Client: The target is a helix-turn-helix domain-containing protein from Moraxella: MSLNNTPPTTSDKLVTFTDLANDPAGITPRLTLARLTNKHPITITRWVRKGLLPKPLTINKTQYFRNSDILAFINSQSE

The starting design is a 71-residue minibinder: SIDETEDELDRIYRRYANLIASTSNADEGINEMANAFERQMDLVEAGEKSGDEVIADFESELASITARALA

Predicted structure:
Amino acid sequence: MSLNNTPPTTSDKLVTFTDLANDPAGITPRLTLARLTNKHPITITRWVRKGLLPKPLTINKTQYFRNSDILAFINSQSE
Amino acid sequence: SIDETEDELDRIYRRYANLIASTSNADEGINEMANAFERQMDLVEAGEKSGDEVIADFESELASITARALA
């Protein structure tokens, strides 16, 4: 694992699945979740519409997902 | 159908999101586009708009969001 990863132009801090597991009461922005899962942001929206993720919180035009909901979703998708 | 409408909105979303992806304020624009996607899908699922209406309205909203992000 590289300790000197340079984040994209939008955020200096990259969230990992370990970070979510260590803070299950926290929230994660949509774009961060998209990067974490290596998916297009619209894929996240389609997951919500299919009931795989609960609806996000919308704060000042930004959507956030509860870390506990993300972890439950990831676990449901694992073998 | 609802599924065909969703697929078309998905295509539109990807097109406009890609236009702003390199801008410094892409995050806000992409979130606004996702919000618009949810609103338009809710309307067609409720029967309040037709598939053609939500497609047209969605593209109009995304064009506006894109214009602001590129300004």

What is the site like?

Consultant: It is mostly helical, with basic R30, R46 and R49 around nonpolar L31, P41 and I42. The binder meets it with helices 1 and 2. All structures and binding outcomes here come from computation rather than experiment. Each candidate is compared with the reference, the best design so far.

Client: Is binding lower or higher after Y13F?

Consultant: Much lower, by prediction. Y13, in helix 1, lies against the target's H40 and I42. Phenylalanine lacks only the hydroxyl, yet the candidate cannot be placed reliably. Those contacts don't explain why.

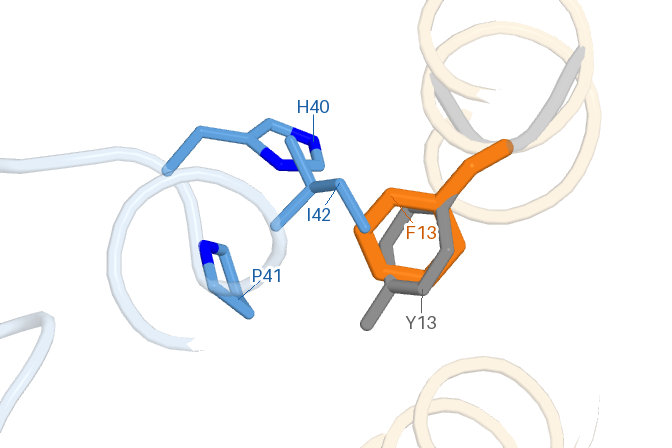
Y13F overlaid on the earlier pose by target H40, P41 and I42, with the old side chain gray, the new orange and target residues blue. The close-ups each come from a single predicted structure, whose polar contacts are dashed; the discussion ignores those that don't recur across predictions.

Client: Does N31W impair binding?

Consultant: Yes, predicted binding suffers. N31, in helix 2, touches the target's T62. With tryptophan the binder's placement becomes uncertain, perhaps because the ring is too bulky here.

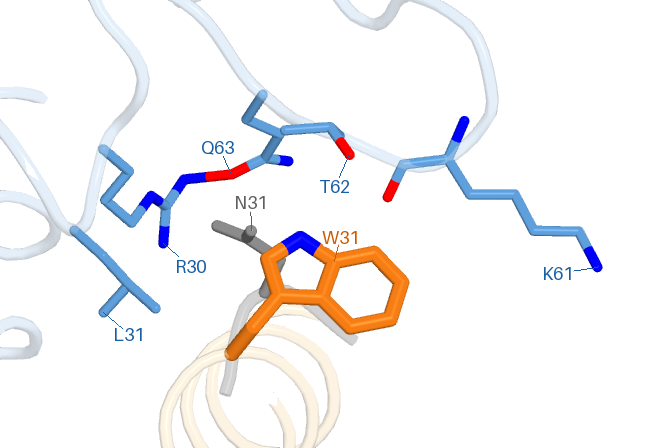
N31W near target R30, L31 and T62.

Client: Is the M41D candidate a poorer binder?

Consultant: No, it is predicted to be equivalent. M41, in helix 2, rests on the target's R49, and aspartate adds a salt bridge there. Binder F37 loses R49 amid other shifts, which may cancel the gain. We keep methionine.

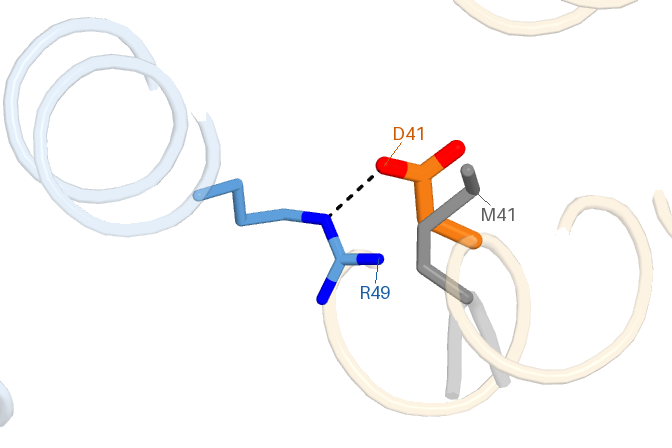
M41D beside target R49.

Client: Would D10W outcompete the reference?

Consultant: No, it is expected to lose badly. D10, in helix 1, forms a salt bridge with the target's R46. Tryptophan trades that charge for bulk, plausibly why no dependable binding mode emerges.

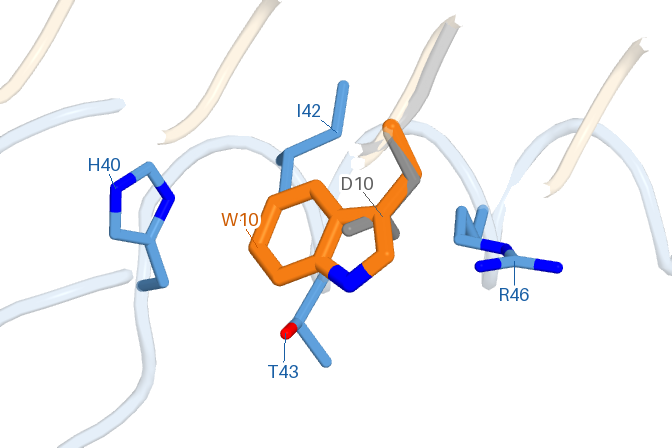
D10W overlaid on the earlier pose near target I42 and R46.

Client: Does R14K bring about stronger binding?

Consultant: Yes, in the model. In helix 1, arginine touches the target's H40 and I42, while lysine keeps only H40. Binder N31 and N35 gain hydrogen bonds with the target's R30, and N35 swaps target Q63 for the K61 backbone. The benefit may therefore be indirect. This becomes the reference.

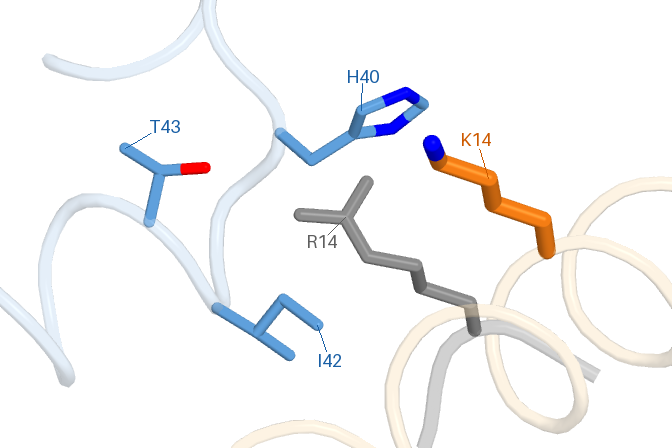
R14K near target H40 and I42.

Client: Does A34L reduce affinity?

Consultant: No, it raises predicted affinity. In helix 2, alanine only grazes the target, whereas leucine settles against its R30, P41 and I42, probably filling spare nonpolar space. Binder E38 also gains a salt bridge to R30. The mutation carries forward.

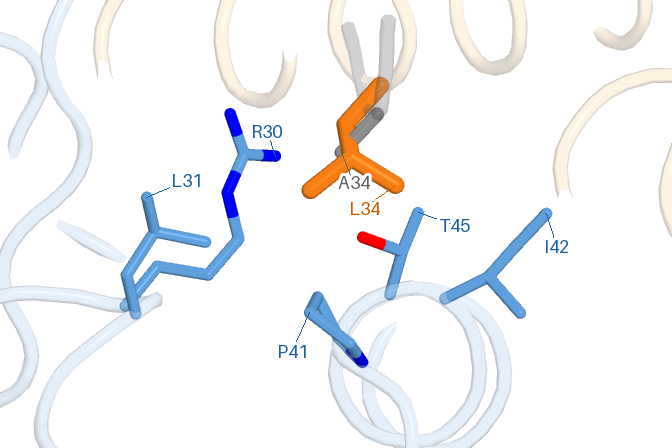
A34L among target R30, P41 and I42.

Client: Where does N35D leave binding, lower or higher?

Consultant: Higher, as computed. The binder's N35 hydrogen-bonds to the target's R30 and K61 backbone. Aspartate replaces these with a salt bridge to R30, and charge pairing likely suits that arginine better. The reference now carries R14K/A34L/N35D.

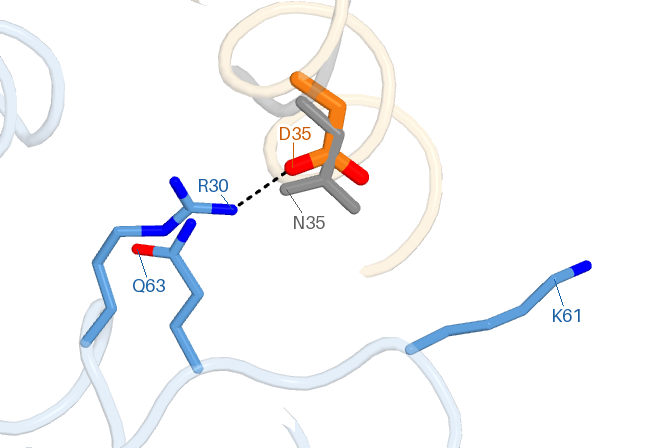
N35D near target R30 and K61.

Client: Does S22R harm binding?

Consultant: No, predicted binding is left intact. Neither side chain makes lasting target contact from this binder loop, so serine stays.

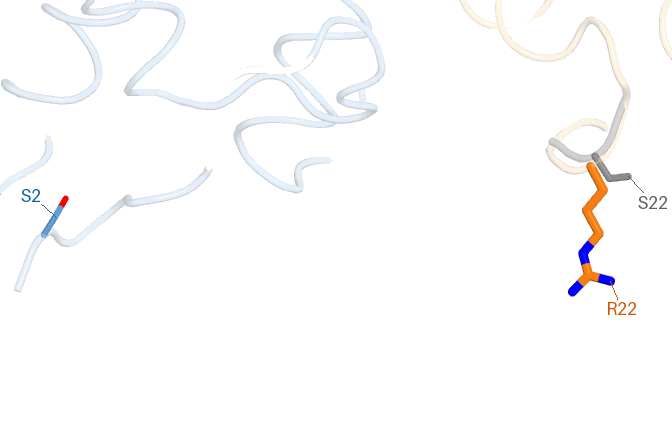
S22R with target S2.

Client: Does E38M make a poorer binder?

Consultant: Yes, a far poorer one is predicted. E38, in helix 2, pairs with the target's R30, hydrogen-bonds to its Q63 and touches its T45. Methionine keeps T45 and reaches R49, but that apparently cannot replace the polar bonds.

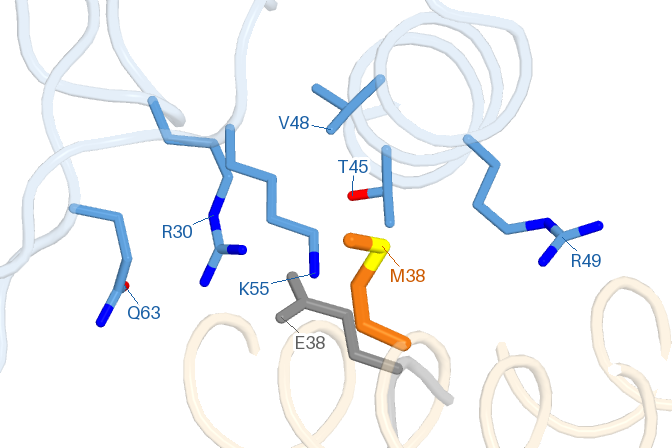
E38M among target R30, T45, R49 and Q63.

Client: Would F37N outcompete the reference?

Consultant: No, it is expected to fall far behind. The F37 ring, in helix 2, spans the target's I42, T45, R46 and R49. Small, polar asparagine just brushes I42, presumably leaving a gap in the interface.

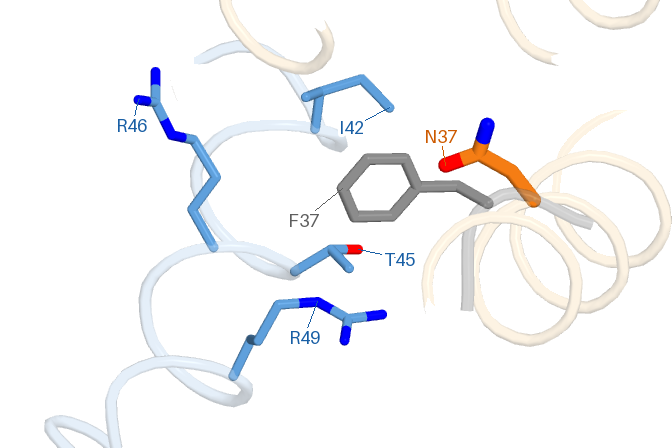
F37N facing target I42, T45, R46 and R49.

Client: Does I30W strengthen binding?

Consultant: No, modelled binding weakens. The binder's I30, in helix 2, nestles against the target's L31 and P41. Tryptophan retains only L31, suggesting that shape matters more than size here.

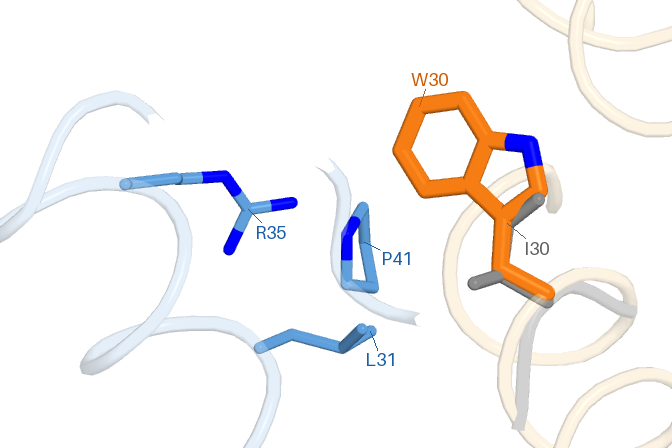
I30W by target L31 and P41.

Client: Does Y13W reduce affinity?

Consultant: No, predicted affinity is about the same. In this reference, Y13 touches the target's I42, and tryptophan adds P41 without clear benefit. Unlike phenylalanine, both rings can donate a hydrogen bond, though no such bond to the target appears. Tyrosine stays.

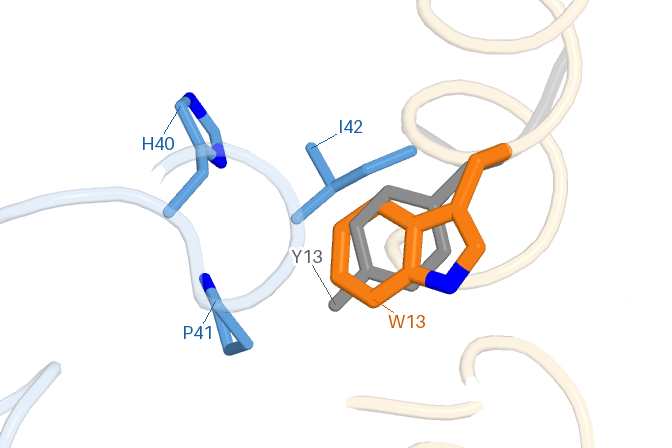
Y13W near target P41 and I42.

Client: Is binding lower or higher after K14H?

Consultant: Lower, in the prediction. Both side chains touch the target's H40. Binder F37 loses target R49, but it also does so with the favorable R14K, so the contacts leave this unexplained.

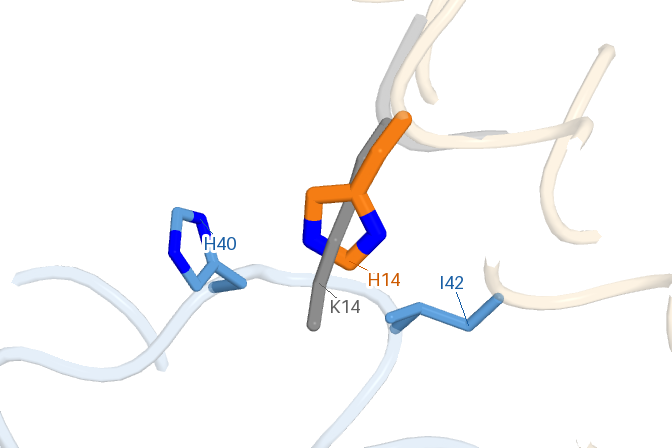
K14H near target H40 and I42.

Client: Does E6Q impair binding?

Consultant: Yes, predicted binding drops sharply. E6, in helix 1, forms salt bridges with the target's R46 and K50. Glutamine still touches R46 but loses those bridges. With size nearly unchanged, charge is the likely cause.

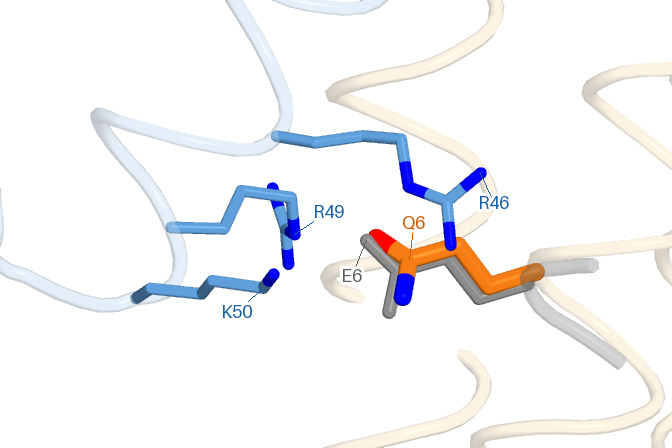
E6Q near target R46, R49 and K50.

Client: Is the F37I candidate poorer than the reference?

Consultant: Yes, much poorer by prediction. Isoleucine keeps the target's I42 but loses the ring's reach to T45, R46 and R49. As with asparagine, binder I30 also loses target P41. Being hydrophobic seems insufficient here.

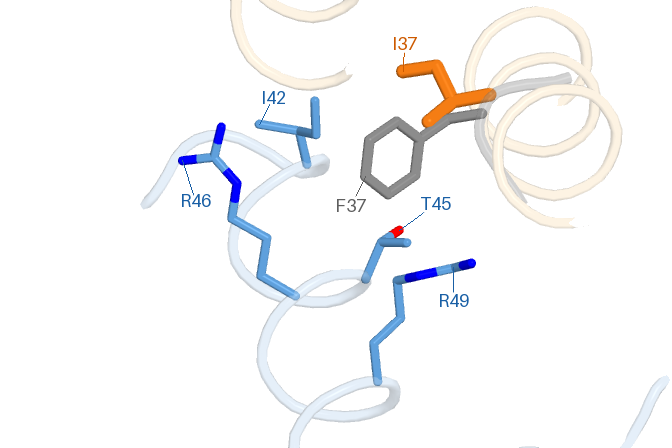
F37I facing target I42, T45, R46 and R49.

Client: Would E38L outcompete the reference?

Consultant: No, it is expected to lose heavily, and its placement is unreliable. Like methionine, leucine cannot reproduce glutamate's bonds to the target's R30 and Q63, which points again to a need for the carboxylate.

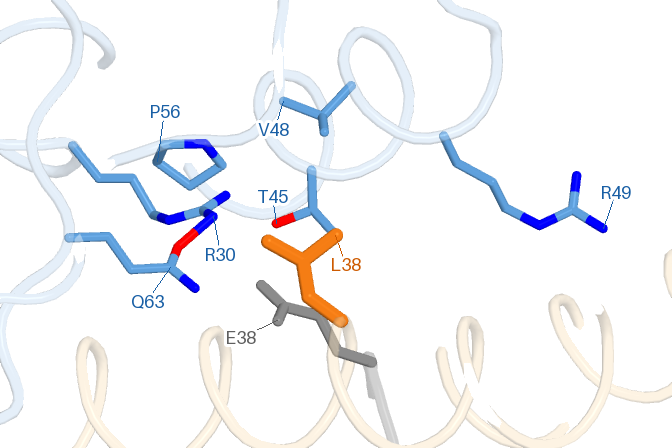
E38L among target R30, T45 and Q63.

Client: Which design comes out best?

Consultant: R14K/A34L/N35D, predicted to bind far better than the start, with a confidently modelled interface: SIDETEDELDRIYKRYANLIASTSNADEGINEMLDAFERQMDLVEAGEKSGDEVIADFESELASITARALA

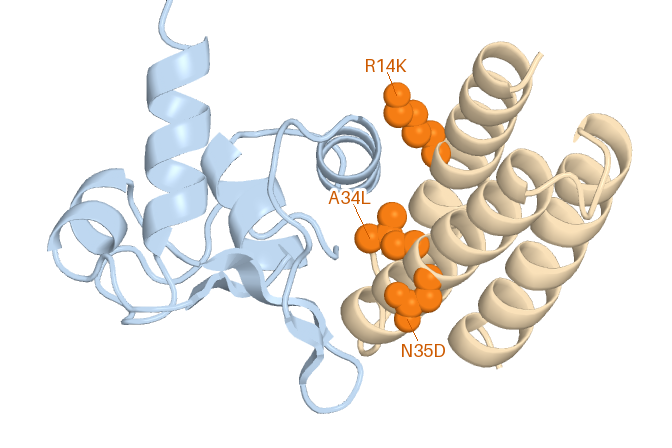
The final complex, target pale blue and binder pale orange, with changed side chains as orange spheres.

Client: What does this target want from a binder?

Consultant: The predictions favor a nonpolar center ringed by acids. In the center, binder I30 and L34 cover the target's L31, P41 and I42, while the broad ring of F37 stretches from I42 to R49. Around them, binder E6 and D10 pair with target R46, and binder D35 and E38 with target R30. Binder D7, D27, D42 and E45 add salt bridges, though their importance is untested.

Lysine is favored at binder position 14, and tyrosine or tryptophan at 13, while 22 and 41 tolerate the mutations tried. The predictions argue against removing the charge at binder position 6, 10 or 38, shrinking the side chain at 37, putting phenylalanine at 13, or placing tryptophan at 30 or 31.